# Side-chain changes in a minibinder against a PqqD family protein

An arginine projects from one strand of the target, a PqqD family protein from an Omnitrophica bacterium, placing a positive charge beside a patch of valines and isoleucines. The site continues across an acidic loop and another strand to a helical face. All structures and effects on binding described here are model predictions, and none was tested experimentally.

Target sequence: MDKLKIIYARSHDLVEREIEGELIIVPLTSGIGDLEDELFSLNEIGRDVWARIDGKRRVSQIVEELKEIYQVERRKITTDVLGFLAELAKRKLIVEESPCQVT

Starting 93-residue binder: MNKRLKHHKDRKPRRKVLAKLIKSALNDVVDFTEETLDDEKEIERLVKKIEKKGKELIEAFDKGETIRTVVIALLSFMKDIIDYVIEKKKESQ

This is the structural model for those sequences.
């Protein structure tokens, strides 16, 4: 499966608030976060990724846009973005958009 | 590797972040109240109520309420105050 072609969207029922340069996220429904009673914060780079998780951009598009901003090697930014997205997906803070059924 | 996703599992660090979130949200409601109403006595009454609610929410967390429960209560309170202020503004026009 080519992970760069995945399109993610943010889960519903999250509270987000920017405080002192960090984005604070609190899931409002059980099952999101999958960890009991969690409060998450994203640094500046995490916020830039989060803002691009819009149900329309492929992971590859997110990577290209961040590469332009942060002036880092493509291999490094790709690895970092994929790992970050995997952590968000594991906690169900984002979900994979599925335009058709996958078998 | 992975970018660091901050995850606040310890109760004390989570309390600090939660308190900042509550204060930030309720300050916005205070600002809205002061910018929207002209009645100084009503503004003072509402500001005191908002400040009291902030203390109650932190106390609820300290007594063992979940972050989720406290945040839902915060949002419900914010909505109630905002709706009241909007209704009061309409009555004064």
């Amino acid at each position: 499966m080519d992970k760069l072609k995945i399109i993610y969207a943010r889960s519903h029922d999250l509270v987000e608030r920017e405080i002192e340069g960090e984005l604070i996220i609190v899931p409002l429904t059980s099952g999101i976060g999958d960890l009991e009673d969690e409060l998450f914060s994203l640094n500046e780079i995490g916020r830039d990724v989060w803002a691009r998780i819009d149900g329309k951009r492929r992971v590859s598009q997110i990577v290209e846009e961040l590469k332009e901003i942060y002036q880092v090697e493509r291999r490094k930014i790709t690895t970092d973005v994929l790992g970050f997205l995997a952590e968000l997906a594991k906690r169900k803070l984002i979900v994979e958009e599925s335009p058709c059924q996958v078998t | 590797m992975n970018k660091r996703l901050k995850h606040h599992k310890d109760r004390k660090p989570r309390r600090k972040v939660l308190a900042k979130l509550i204060k930030s949200a309720l300050n916005d409601v205070v600002d809205f109240t002061e910018e929207t109403l002209d009645d100084e006595k009503e503004i003072e009454r509402l500001v005191k109520k908002i400040e009291k609610k902030g203390k109650e929410l932190i106390e609820a967390f300290d007594k063992g309420e979940t972050i989720r429960t406290v945040v839902i209560a915060l949002l419900s309170f914010m909505k109630d105050i905002i709706d009241y202020v909007i209704e009061k503004k309409k009555e004064s026009q």

Each variant was made from, and compared with, the current lead, initially the starting binder. All changes were in the binder, and target residues are marked as such.

## 1. Ile67Val

Ile67Val, in helix 3, was predicted to be neutral and was not kept. Like isoleucine, valine packed against target Val26, Asp37 and Leu39 and made a backbone hydrogen bond to target Asp37. The extra methyl group appeared dispensable.

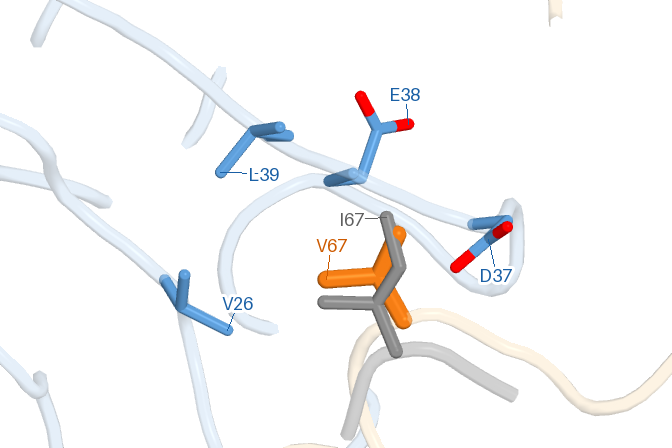
Ile67Val with target Val26, Asp37, Glu38 and Leu39, showing the old side chain in gray, the new one in orange and target residues in blue. The close-ups each come from a single predicted structure, whose polar contacts are dashed; the text counts only contacts that most of the models share.

## 2. Met1Ser, Lys6Glu and Leu18Phe

Together, Met1Ser, Lys6Glu and Leu18Phe were predicted to be strongly deleterious. Position 1 still had no stable contact, Glu6 kept the backbone hydrogen bond to target Ser41, and Phe18 packed against target Leu39, which leucine had only grazed. Elsewhere, Thr66 left target Asp37. Charge reversal near the acidic target may have hurt, but the contacts did not explain so large a decline.

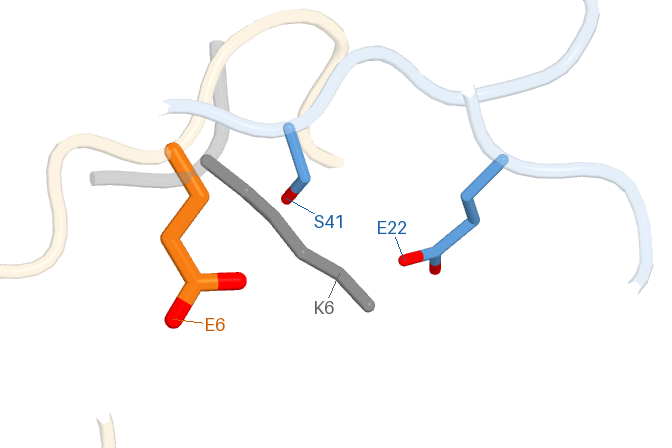
Lys6Glu with target Glu22 and Ser41.

## 3. Arg14Asn

The prediction for Arg14Asn, in helix 1, was neutral, leaving the current lead in place. The salt bridge to target Asp37 gave way to packing against target Leu39, and Leu75 reached target Val15. The ion pair was evidently replaceable.

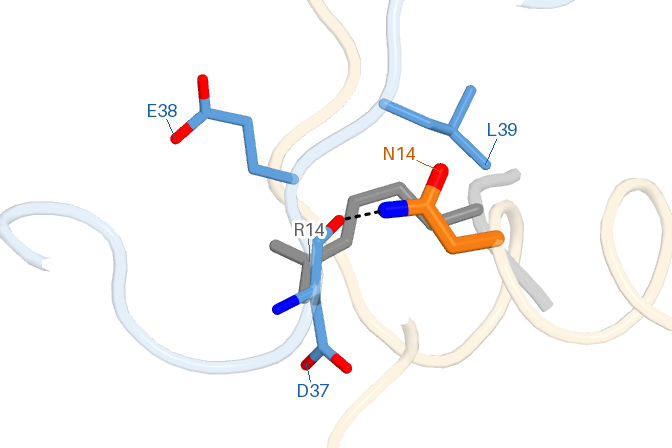
Arg14Asn with target Asp37, Glu38 and Leu39.

## 4. Val71Leu

Val71Leu was predicted to be deleterious. Valine on helix 3 had nestled against target Val15, Val26 and Leu28, whereas leucine retained only target Val26. This nonpolar patch seemed to suit the compact shape of valine better than a longer side chain.

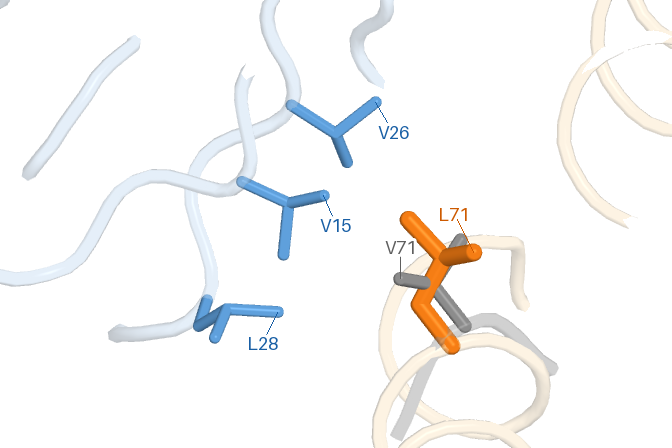
Val71Leu with target Val15, Val26 and Leu28.

## 5. Asn2Asp, Leu21His and Ser24Asp

A strongly deleterious effect was predicted for Asn2Asp, Leu21His and Ser24Asp combined. No reliable bound arrangement emerged. Previously, Asn2 had skirted target Asp80, Leu21 had packed on target Ile24, and Ser24 had hydrogen-bonded to target Arg17 while touching target Ile19. Added polarity against the isoleucines was a plausible cause, although no change was tested alone.

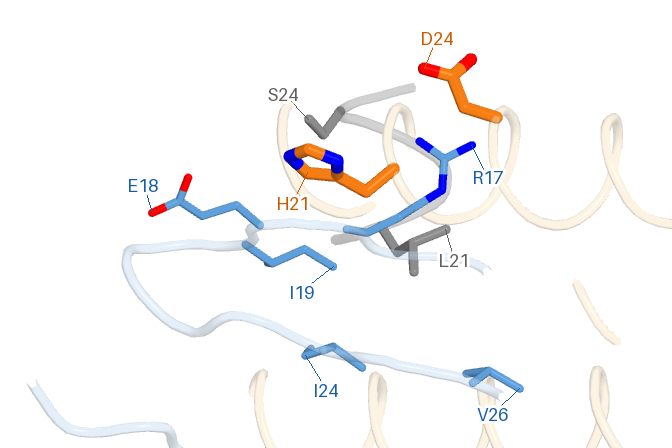
Leu21His and Ser24Asp with target Arg17, Glu18, Ile19, Ile24 and Val26.

## 6. Leu18Arg

On its own, Leu18Arg was predicted to be strongly deleterious. The model could no longer place the binder with confidence. Because leucine had only brushed target Leu39, lost contact was an unlikely explanation. Both arginine and the earlier phenylalanine are larger, and may have disturbed the seating of helix 1.

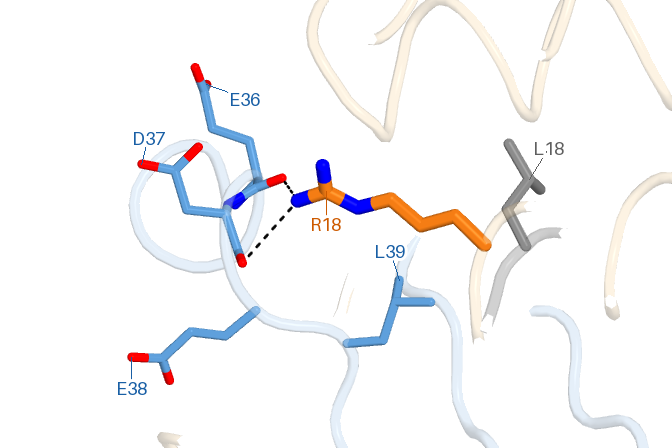
Leu18Arg with target Glu36, Asp37, Glu38 and Leu39.

## 7. Lys9Arg, Thr66Asn and Ile72Glu

The combination of Lys9Arg, Thr66Asn and Ile72Glu was predicted to be deleterious. Position 9 lost a marginal contact with target Glu38, Asn66 still packed on target Asp37, and position 72 remained at the fringe of target Leu28. These small differences left the result unexplained.

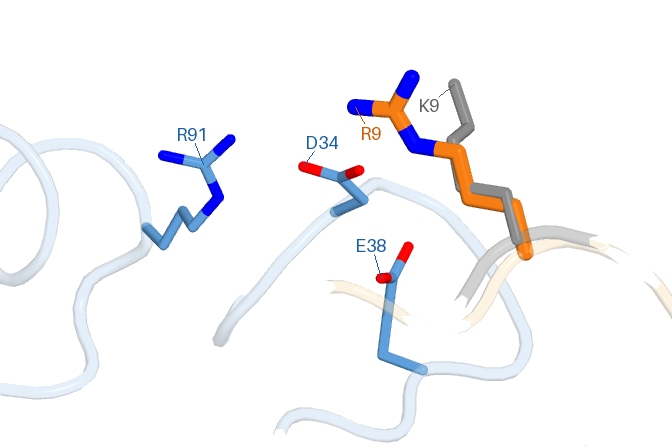
Lys9Arg with target Asp34, Glu38 and Arg91.

## 8. Arg14His, Lys20Leu and Val71Asn

For Arg14His, Lys20Leu and Val71Asn, the predicted effect was strongly deleterious. The complex was too uncertain for new contacts to be assigned. Leucine could not reproduce the salt bridge from Lys20 to target Glu20, and asparagine brought an amide to the nonpolar patch around target Val26. Either seemed likelier to matter than losing Arg14, which had already been replaced without predicted cost.

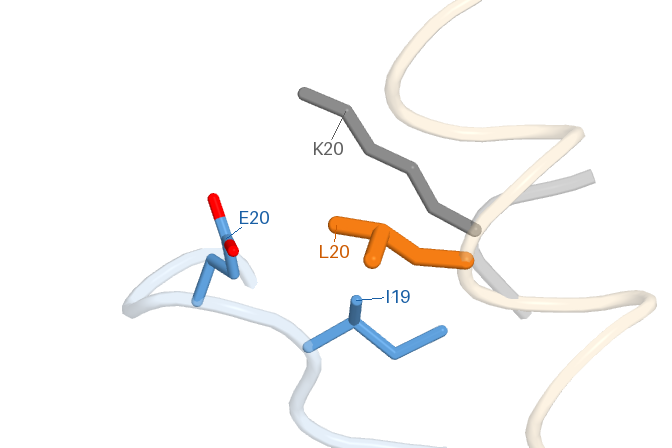
Lys20Leu with target Ile19 and Glu20.

## 9. Asp28Lys

Asp28Lys, in helix 1, was predicted to be strongly deleterious. Aspartate had formed a salt bridge with target Arg17, and lysine put a positive charge beside that same residue. Turning attraction into repulsion probably accounted for the result.

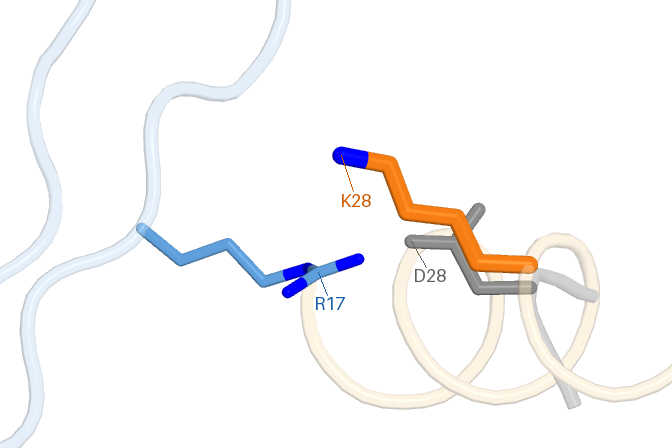
Asp28Lys with target Arg17.

## 10. Met1His and Arg68Phe

Pairing Met1His with Arg68Phe was predicted to be strongly deleterious. Position 1 again made no lasting contact. Phe68 kept target Leu28 but exchanged target Ser30 for target Glu36, with which it also formed a backbone hydrogen bond. The rigid ring may have favored a less suitable loop arrangement, but the contacts offered no clear cause.

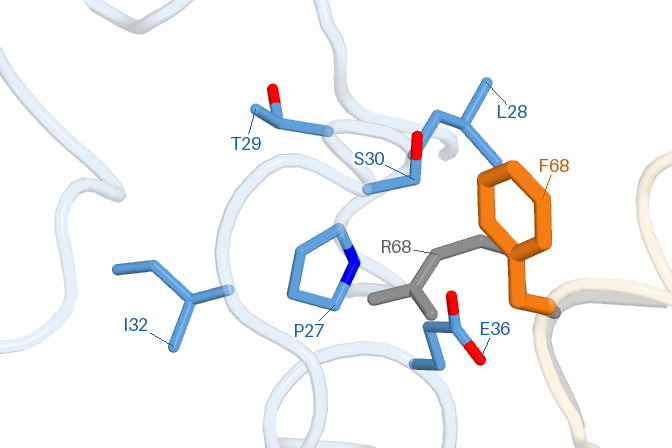
Arg68Phe with target Pro27, Leu28, Thr29, Ser30, Ile32 and Glu36.

## 11. Arg14Lys

Arg14Lys was predicted to be neutral and was not carried forward. Lysine hydrogen-bonded to the backbone of target Asp37 in place of the salt bridge. As with asparagine, the position appeared to tolerate another way of meeting this loop.

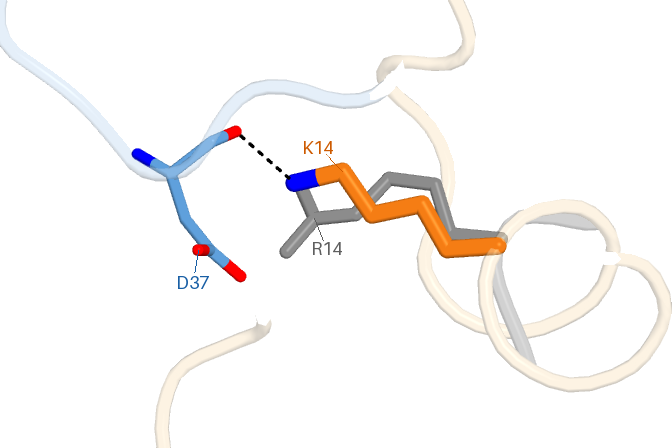
Arg14Lys with target Asp37.

## 12. Ala25Met

Ala25Met was predicted to be beneficial and became the current lead. Alanine had scarcely reached target Arg17, whereas methionine packed against both it and target Val15. Leu21 also gained contact with target Arg17, and Leu75 with target Leu28. The flexible, nonpolar side chain probably filled spare space between helix 1 and the target strand.

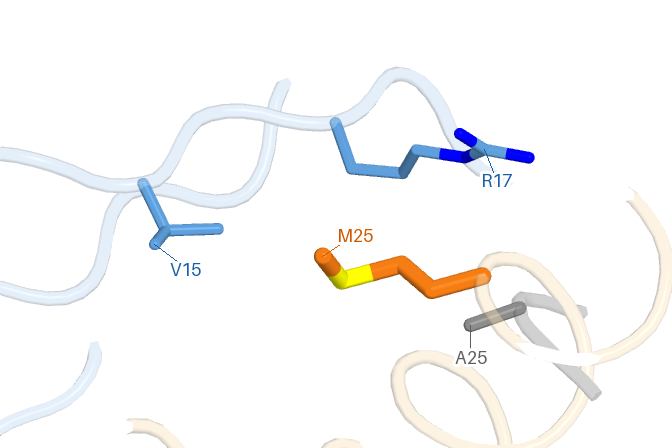
Ala25Met with target Val15 and Arg17.

## 13. Arg4Met, Arg14Met and Leu75Phe

Jointly, Arg4Met, Arg14Met and Leu75Phe were predicted to be deleterious. In the current lead, Arg4 packed on target Asn43, Ile45 and Phe84. Met4 gave up packing on the first but added target Gly46 and Asp80. Met14 replaced polar bonds to target Asp37 with packing on that residue and target Leu39. Phe75 and Val71 both lost target Leu28, so poorer seating of helix 3 may have outweighed any gains.

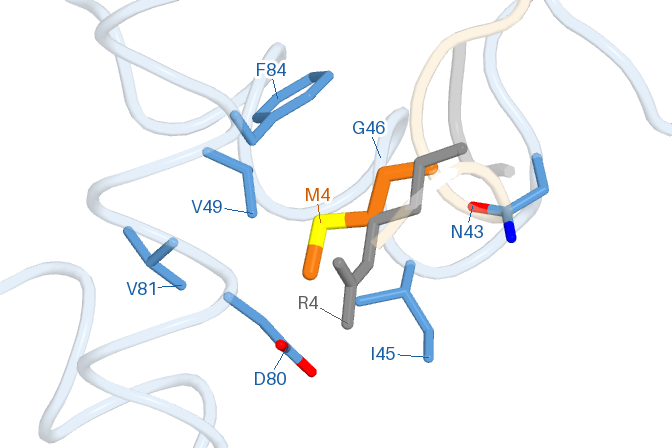
Arg4Met with target Asn43, Ile45, Gly46, Val49, Asp80, Val81 and Phe84.

## 14. Arg4Tyr, His8Tyr and Lys55Glu

Arg4Tyr, His8Tyr and Lys55Glu were together predicted to be beneficial, and all entered the current lead. Tyr4 kept the backbone hydrogen bond to target Asn43 and lay against target Ile45, Gly46, Asp80, Val81 and Phe84, a helical surface well suited to a flat ring. Tyr8 preserved the hydrogen bonds of histidine and extended its packing from target Leu39 to target Phe40 and Ser41. Position 55 remained out of steady contact. Broader aromatic packing was a plausible explanation, though neither tyrosine was tested alone.

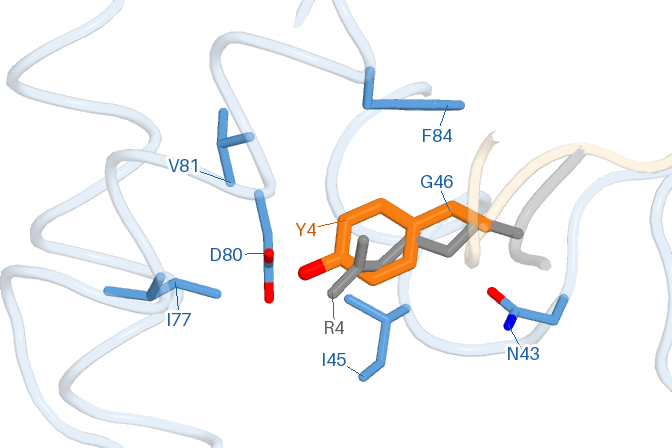
Arg4Tyr with target Asn43, Ile45, Gly46, Ile77, Asp80, Val81 and Phe84.

## 15. Lys6Pro and Leu75Asn

The model predicted Lys6Pro with Leu75Asn to be deleterious. Proline, which lacks an amide hydrogen, lost the backbone hydrogen bond to target Ser41, and the bonds from Lys3 and Tyr4 to target Asn43 also disappeared. Asn75 only grazed target Val15, where leucine had packed. Disrupted strand pairing and reduced nonpolar contact could both have contributed.

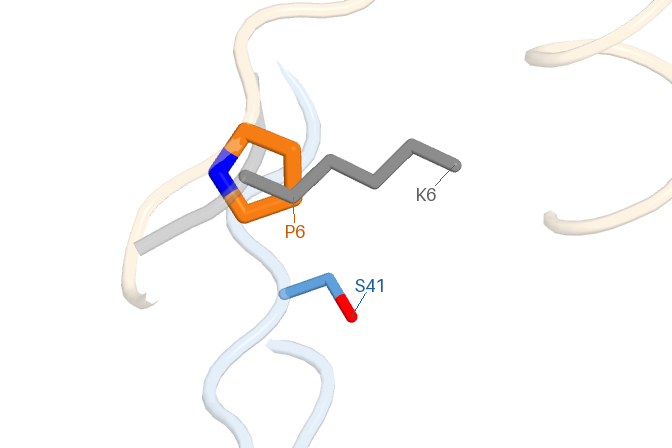
Lys6Pro with target Ser41.

## 16. Leu21Tyr and Val71Asp

Leu21Tyr combined with Val71Asp gave a strongly deleterious prediction. Tyr21 kept target Arg17 but moved from target Ile19 toward target Val15 and Val26. Both Met25 and position 71 lost target Val15. The ring may have crowded its neighbors, and aspartate placed a charge against nonpolar target Val26, which is usually costly.

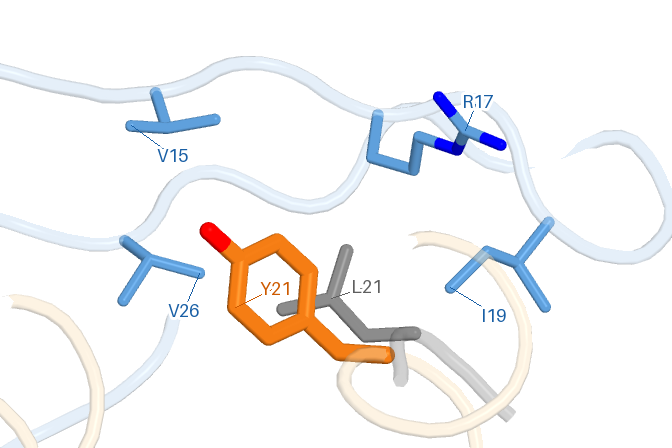
Leu21Tyr with target Val15, Arg17, Ile19 and Val26.

## 17. Phe61Tyr and Ile67Val

Phe61Tyr together with Ile67Val was predicted to be beneficial, and both were kept. Tyr61, in helix 2, came into light contact with target Asp37. Val67 retained target Val26 and Asp37 but lost target Leu39, while Arg14 and Arg68 each lost a hydrogen bond. These contacts did not explain the gain. The earlier neutral result for Ile67Val hinted at a role for tyrosine, but came from a different background.

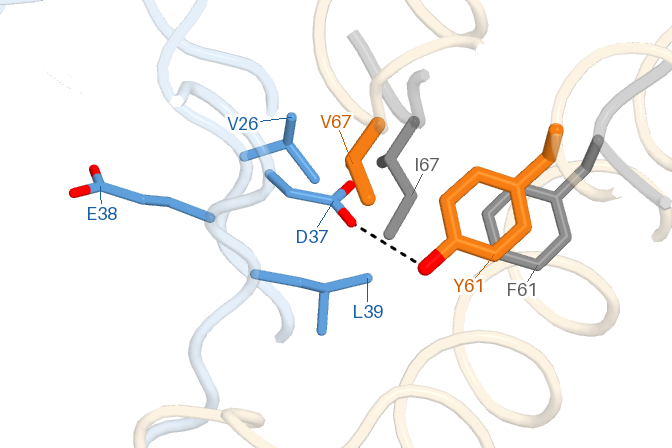
Ile67Val and Phe61Tyr with target Val26, Asp37, Glu38 and Leu39.

## The final design and what the predictions favored

Variant 17 was the best overall, carrying Arg4Tyr, His8Tyr, Ala25Met, Lys55Glu, Phe61Tyr and Ile67Val. It was predicted to be far better than the starting binder, with a confidently modelled interface.

Final sequence: MNKYLKHYKDRKPRRKVLAKLIKSMLNDVVDFTEETLDDEKEIERLVKKIEKKGEELIEAYDKGETVRTVVIALLSFMKDIIDYVIEKKKESQ

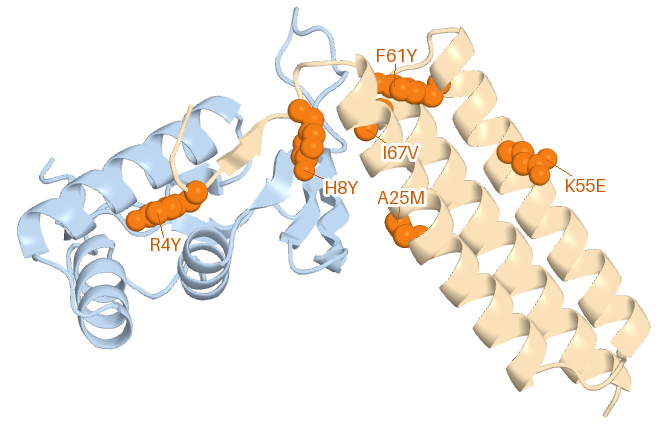
The final complex, with the target in pale blue, the binder in pale orange and side chains that differ from the start as orange spheres.

The predictions favored an extended segment at binder positions 4 to 8, hydrogen-bonded through its backbone to target Leu39, Ser41 and Asn43. Leu5 sat among target Phe40, Leu42, Phe84 and Leu88, and the best design had tyrosines at positions 4 and 8.

Against the target strands, they favored nonpolar side chains of suitable size: leucine at 21 and 75, methionine at 25, isoleucine or valine at 67, and valine at 71. Asp28 supplied a negative charge for target Arg17, and Lys20 a positive one for target Glu20. Position 14 accepted arginine, lysine or asparagine.

Single changes argued against lysine at 28, arginine at 18 and leucine at 71. Combined changes suggested, less certainly, avoiding proline at 6, bulky rings at 21, 68 and 75, and polar or charged side chains on the patch formed by target Val15, Val26 and Leu28.